Q: The target is a bacterial DUF4186 domain-containing protein: MFTTAQERKNALSKSKFRSRFFLSPEDIEYIKKASWPVIRSHAYDFIAQRVAPKHPENDGRQTPYAGHPVFKAQHATATCCRGCLAKWYGIPKGRMLTRGEVDMVVVAIVEWLEEHVGKNKVLPEKKSENQVPELQATFW

The starting nanobody is: QVQLVESGGGLVQAGGSLRLSCAASGFAFSKYSAYWYRQAPGKEREWVAAILKYRGIIEYADSVKGRFTISRDNAKNTVYLQMNSLKPEDTAVYYCYVFDGRDYWGQGTQVTVSA

Backbone model:
């Protein structure tokens, strides 16, 4: 059996932008302390509040780049905004996400996190000051 | 400012019951997910139960499923943890936790279950 999910994962792995996201040691520790069920619940809250609405606030900028490991997963899985959901998931703009669509998006996020918690290669070769975790996401 | 205050802890014999409460101020439980964690002496804090904003989904850690019930009373702005069939292994400080994009923790309430 196959799904469009596997074909999408293959395409995402070839994206230069999407492939740059990684979990820092701080991200991994946060996930461990929170536990997987809580991380999944955080993902549900972020998706339901920031992405699922028919007319999301901050359209096109629904997801910060840092401040929570779920945000990194969202950019890596193209679940970060309605434009990305339309392009990569075929979920049209102009309506609220269905329950099944929210579930599918959260599954993609959690799967990415689970795969990357086990990977110990966390630093890009290029030394980028943008990787300094001095920004704390306080946005909703 | 968000404040979370747990109460209802105490000493109870194995097989007994306790009901923990988490009262919030500066925050409405109806709009956010709520969680219980616990920390036994010498152990890391572990998740116990959640009641999510999204559709009101309720989840439990396997170790407490069937014995503990999380609930929310929006009129009293309070989240509860009903703990039945308590075991010595449930001895811990229990913490209320709220997530609104930021992490908020209560002070904790001690639960001690004697054999």
């Amino acid at each position: 059996m196959f799904t469009t999910a596997q074909e999408r994962k293959n395409a995402l792995s070839k994206s230069k932008f999407r492939s740059r996201f990684f979990l820092s040691p701080e991200d991994i520790e946060y996930i461990k302390k929170a536990s997987w069920p809580v991380i999944r619940s955080h993902a549900y809250d972020f998706i339901a509040q920031r992405v699922a609405p028919k007319h999301p606030e901050n359209d096109g900028r629904q997801t910060p780049y840092a401040g929570h490991p779920v945000f990194k997963a969202q950019h890596a899985t193209a679940t970060c905004c309605r434009g990305c959901l339309a392009k990569w998931y075929g979920i049209p703009k102009g309506r609220m996400l269905t329950r099944g669509e929210v579930d599918m998006v959260v599954v993609a996020i959690v799967e990415w996190l689970e795969e990357h918690v086990g990977k110990n290669k966390v630093l890009p070769e290029k030394k980028s000051e943008n990787q300094v975790p001095e920004l704390q996401a306080t946005f909703w | 400012q968000v404040q979370l205050v747990e109460s209802g802890g105490g000493l109870v014999q194995a097989g007994g019951s306790l009901r923990l409460s988490c009262a919030a101020s500066g925050f409405a439980f109806s709009k956010y997910s709520a969680y219980w964690y616990r920390q036994a002496p010498g152990k890391e804090r572990e998740w116990v139960a959640a009641i999510l904003k999204y559709r009101g989904i309720i989840e439990y850690a396997d170790s407490v499923k069937g014995r503990f019930t999380i609930s929310r009373d929006n009129a009293k702005n309070t989240v509860y943890l009903q703990m039945n069939s308590l075991k010595p292994e449930d001895t811990a400080v229990y913490y209320c936790y709220v997530f609104d994009g930021r992490d908020y923790w209560g002070q904790g309430t001690q639960v001690t279950v004697s054999a």

A: Every structure and every effect on binding here is a computational prediction, not a measurement.

Q: Numbering each chain sequentially, the first trial is A28→T/L52→Q. In CDR1, A28 has no stable contact; in CDR2, L52 rests against target S41 and Y44. Does binding go down?

A: No, predicted binding rises sharply, and this becomes the incumbent. T28 also lacks a stable contact, while Q52 keeps only S41. A polar side chain may suit that serine better, but neither mutation can be credited alone.

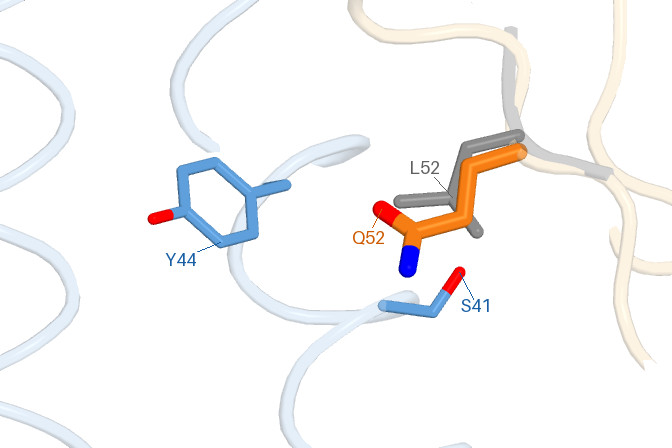
L52→Q beside target S41 and Y44, with the old side chain gray, the new one orange and target residues blue. Throughout, dashed lines are the polar contacts of just the one model drawn; the text counts only contacts that most of the models share.

Q: Y54 in CDR2 lies against target Y44 and V102. Is Y54→H an upgrade or a downgrade?

A: Neither; it is predicted to be a sideways move, so the incumbent stays. Histidine keeps Y44 and loses V102, while binder Y37 and Y97 gain target F139, and binder R45 gains target W140. Those additions may offset the smaller ring.

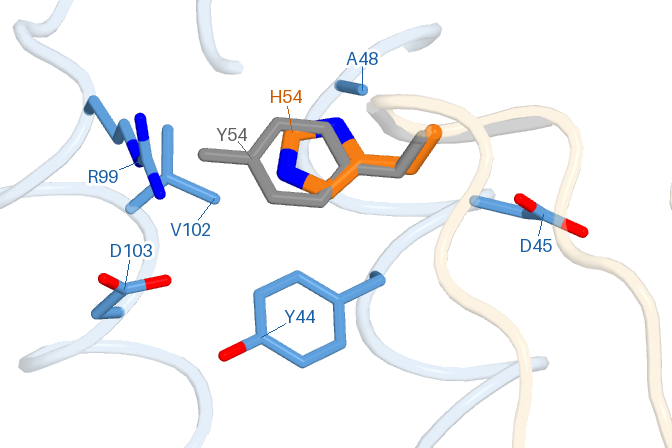
Y54→H with target Y44, A48 and V102.

Q: Y54→N/Y97→A replaces that same tyrosine and CDR3's Y97, which hydrogen-bonds to target H42. Is binding gained or reduced?

A: Predicted binding is greatly reduced, and no reliable bound arrangement emerges. Removing two interface rings probably costs too much, though their shares can't be separated.

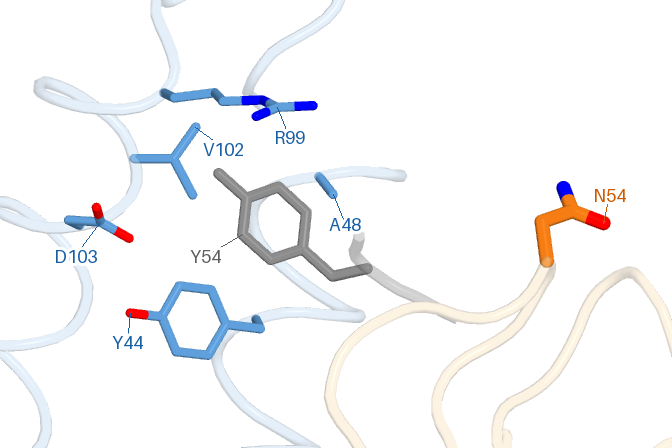
Y54→N overlaid on the earlier pose, near target Y44 and V102.

Q: Does Y54→W, enlarging the ring against target Y44 and V102, bind more tightly than the incumbent?

A: No, about as tightly in the prediction, so it isn't kept. Tryptophan adds target A48 and R99, and framework residues pick up target F139 and W140. The extra contacts bring no evident benefit.

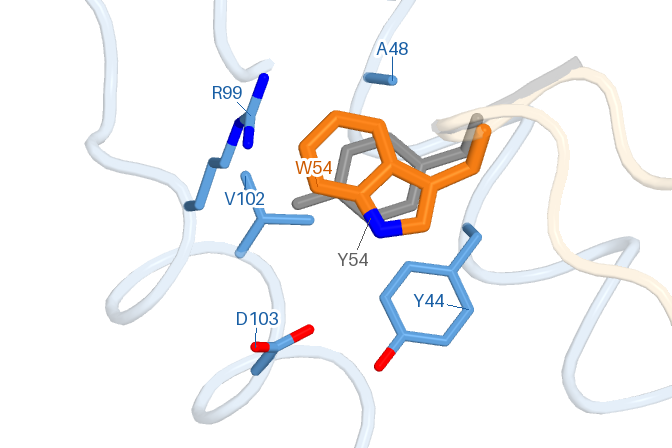
Y54→W among target Y44, A48, R99 and V102.

Q: Y54→F removes just the hydroxyl from that ring. Does binding drop?

A: Yes, predicted binding drops. Phenylalanine still meets target Y44 and V102 and adds R99, so the contacts don't explain it. Tyrosine, histidine and tryptophan all carry a polar group, which may matter here.

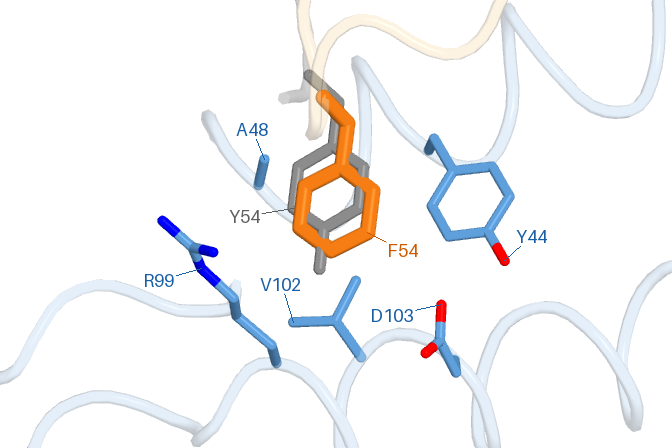
Y54→F beside target Y44, R99 and V102.

Q: In CDR1, Y35 sits against target V38 and hydrogen-bonds to S41; in CDR2, K53 grazes target D45. Is Y35→E/K53→D a step up or down?

A: A large predicted step down. The binder docks differently, with E35 against target M96 and salt-bridged to target K54, and D53 salt-bridged to target R99. The new charge pairs apparently can't replace the original fit.

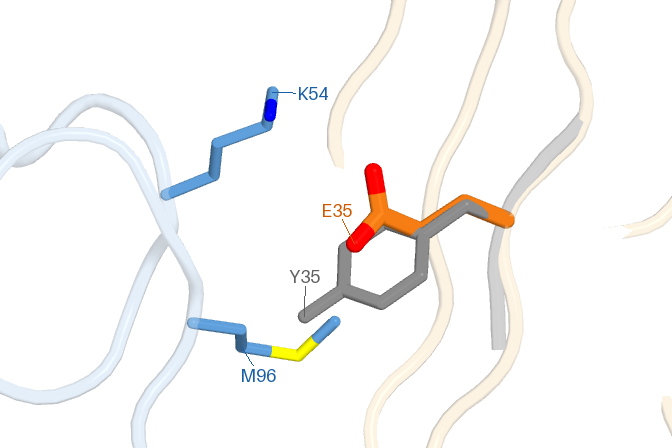
Y35→E near target K54 and M96, with the old binder overlaid on the new pose.

Q: Y54→V puts a small branched side chain where the ring meets target Y44 and V102. Is binding gained or lost?

A: Some predicted binding is lost. Valine touches target Y44 and A48 but not V102, suggesting that a short hydrophobic group is a poor substitute for a polar aromatic one.

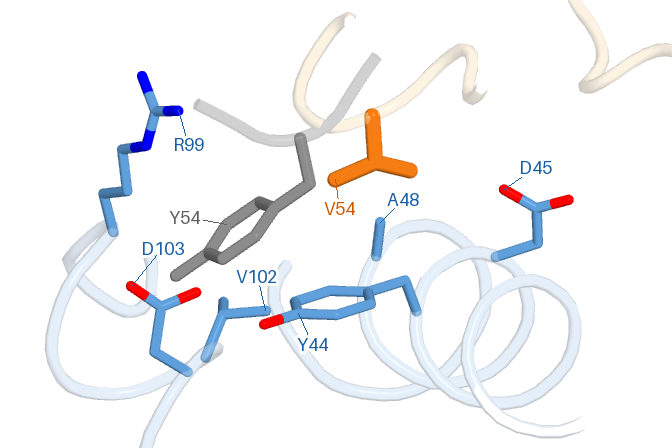
Y54→V with target Y44, A48 and V102.

Q: D100 in CDR3 makes no consistent contact with the target. Does D100→R bind more tightly than the incumbent?

A: Yes, it is predicted to bind more tightly, and it joins T28 and Q52 in the new incumbent. R100 has no consistent contact either, though binder Y35 now reaches target H42. The effect may be indirect, through loop shape or overall charge.

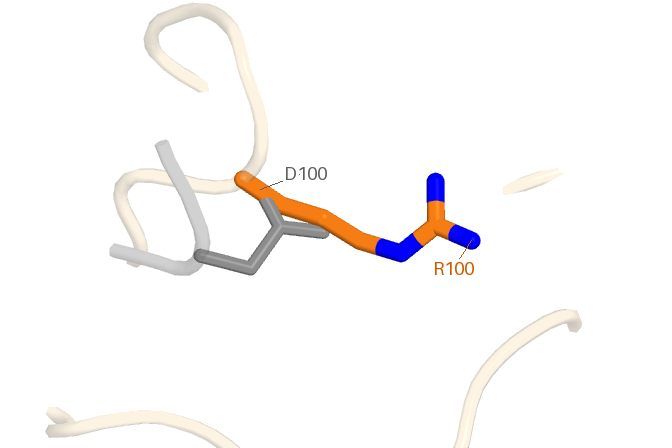
D100→R, with no target residue near enough to draw.

Q: S33 in CDR1 hydrogen-bonds to target D45. Binder Y97 hydrogen-bonds to target H42 and now lies against both it and F139. Does binding fall with S33→P/Y97→F?

A: Yes, predicted binding falls steeply, leaving no dependable pose. Both mutations remove a hydrogen-bonding hydroxyl, and proline may also distort the backbone; either could be responsible.

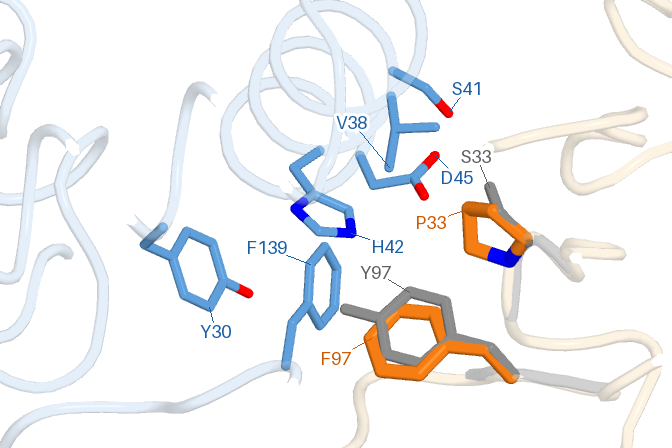
S33→P/Y97→F overlaid on the earlier pose, near target H42, D45 and F139.

Q: In the incumbent's CDR2, Y54 contacts target Y44, A48 and V102, while E59 brushes target P37 and R40. Is Y54→E/E59→L an upgrade or a downgrade?

A: A predicted downgrade. E54 sits against target D45 and A48, and L59 only skims P37. Losing the ring and placing an acid beside an aspartate could both hurt, although L59 may contribute.

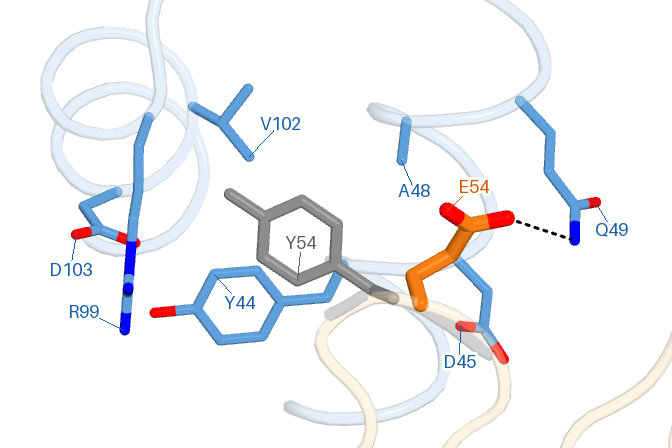
Y54→E beside target Y44, D45, A48 and V102.

Q: F99 in CDR3 nestles against target H42, F46 and H68. Is binding gained or reduced with F99→Y?

A: Neither; predicted binding is essentially unchanged, and F99 stays. Tyrosine keeps the same partners, so the ring seems to do the work while the hydroxyl is merely tolerated.

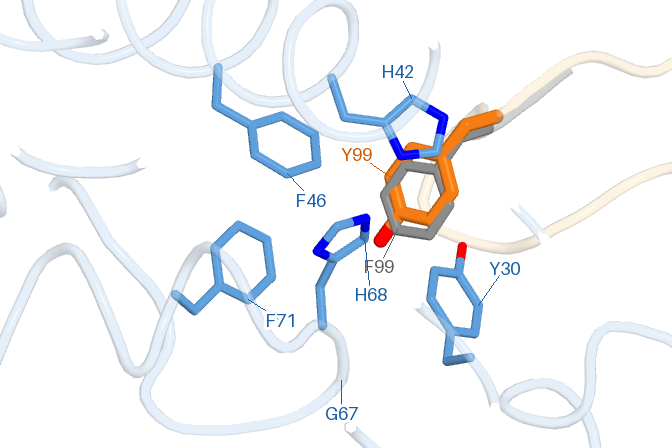
F99→Y among target H42, F46 and H68.

Q: Binder S33 hydrogen-bonds to target D45, and binder Y35 spans target V38, S41 and H42. Does S33→W/Y35→F bind more tightly?

A: No, far less tightly by prediction, and the binder can't be placed with confidence. Tryptophan may crowd the serine's space, while phenylalanine can't hydrogen-bond to S41. This trial doesn't distinguish those causes.

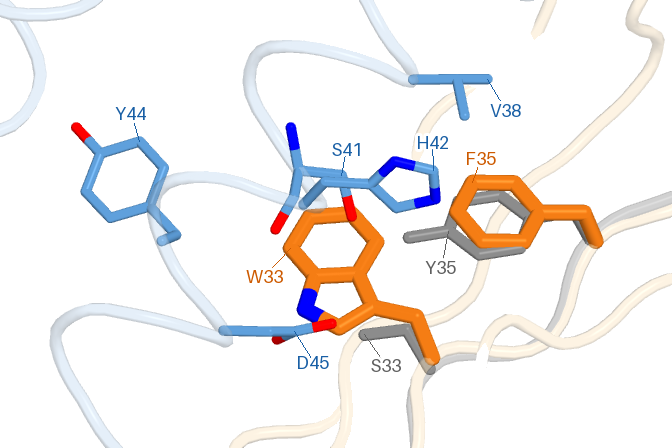
S33→W/Y35→F overlaid on the earlier pose, near target V38, S41, H42 and D45.

Q: Binder Q52 leans on target S41. Does binding go down with Q52→T?

A: No, predicted binding stays about level, and Q52 is retained. The shorter threonine hardly reaches S41, suggesting that close packing from this position isn't essential.

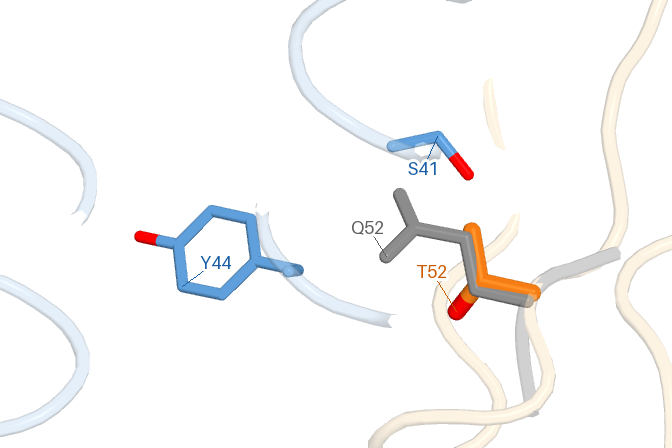
Q52→T beside target S41 and Y44.

Q: S33→A removes the hydroxyl that bonds to target D45. Is that a step up or down?

A: A predicted step down. Alanine only brushes target S41 and D45. The backbone of binder Y54 gains a hydrogen bond to D45, but this apparently doesn't make up for the serine's.

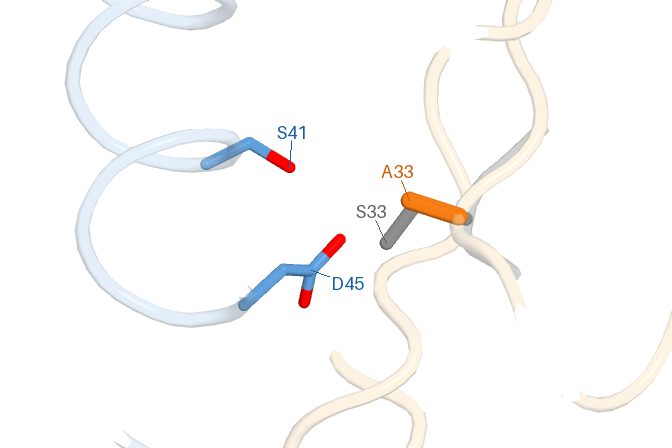
S33→A beside target S41 and D45.

Q: Binder Y97 engages target H42 and F139, and binder F99 meets target H42, F46 and H68. Is binding gained or reduced with Y97→F/F99→R?

A: Reduced, according to the prediction. F97 still touches H42 but loses the hydrogen bond and F139. The binder's new R99 keeps the old neighbours and hydrogen-bonds to the backbone of target G67. The missing hydroxyl, the missing ring or both may outweigh that bond.

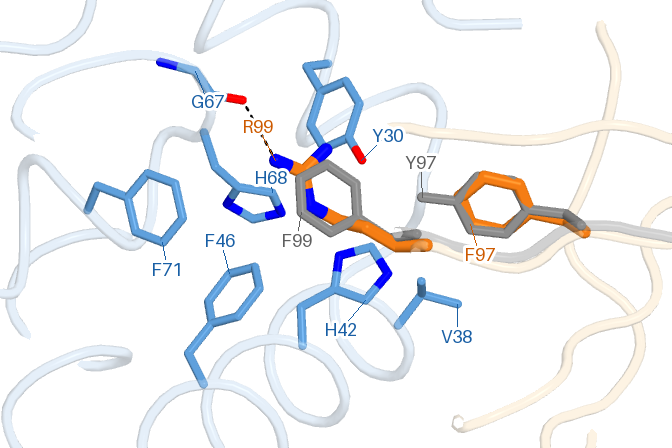
Y97→F/F99→R with target H42, F46, G67 and H68.

Q: S33→Q offers target D45 a longer polar partner than serine. Does it bind more tightly?

A: No, predicted binding is much weaker, with no trustworthy pose. Since alanine also falls short, this position probably needs both small size and a hydrogen-bond donor.

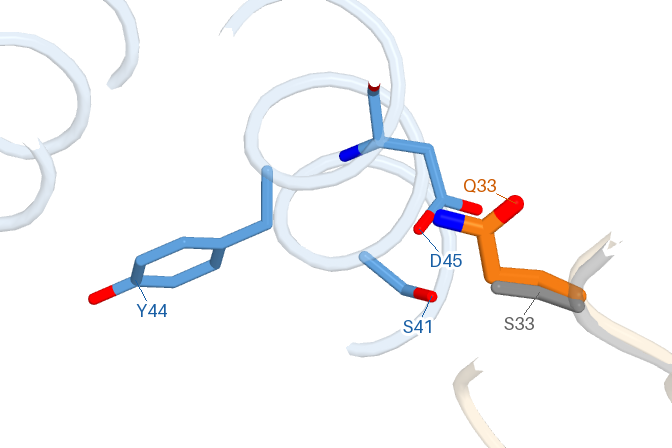
S33→Q overlaid on the earlier pose, near target S41, Y44 and D45.

Q: R55 in CDR2 lies against target R99, bringing two positive charges close. Does binding decline with R55→G?

A: Yes, predicted binding declines sharply. Glycine has no lasting contact, and the pose shifts. Arginine's packing may outweigh the repulsion, or glycine may make the loop too flexible.

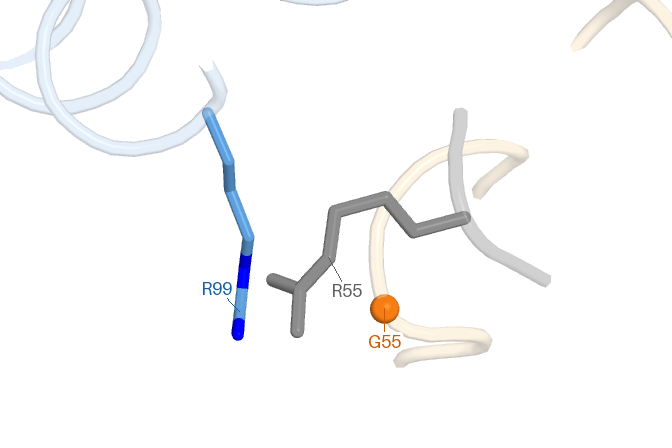
R55→G beside target R99.

Q: Which design comes out best overall?

A: The one carrying A28→T/L52→Q/D100→R, with a confidently modelled interface and far better predicted binding than the start: QVQLVESGGGLVQAGGSLRLSCAASGFTFSKYSAYWYRQAPGKEREWVAAIQKYRGIIEYADSVKGRFTISRDNAKNTVYLQMNSLKPEDTAVYYCYVFRGRDYWGQGTQVTVSA

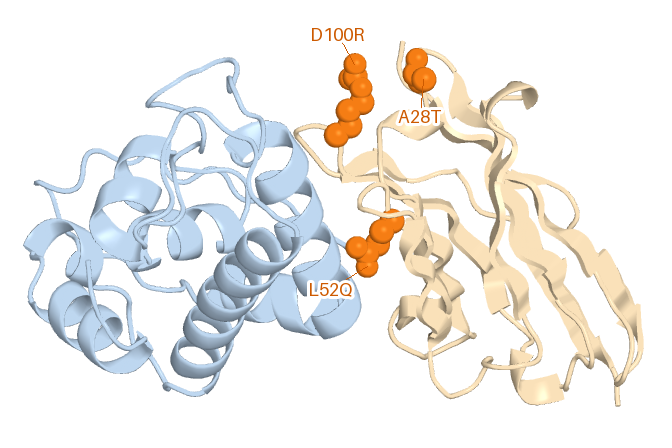
The final complex, with the target pale blue, the binder pale orange and the mutated side chains as orange spheres.

Q: What does this target want from a binder?

A: The predictions favor aromatic packing and well-placed hydrogen bonds along the target's helical surface from P37 to A48. On the binder, that means a small serine at 33 for target D45, Y35 for target S41, Y97 for target H42, and phenylalanine or tyrosine at 99 for target H42, F46 and H68. Y35 and Y97 are changed only alongside other residues, so their individual importance is less certain.

Binder position 54 prefers an aromatic ring with a polar group, and 55 does better as arginine than as glycine. The T28/Q52 pair and R100 are favored too, with threonine tolerated at 52. Binder Y37, W47, D103 and W105 also make contacts but are untested.

The predictions argue against bulk or a missing hydroxyl at 33, purely hydrophobic side chains at 54, and acids at 35 and 53 together. Extra contacts or new salt bridges alone don't ensure better predicted binding.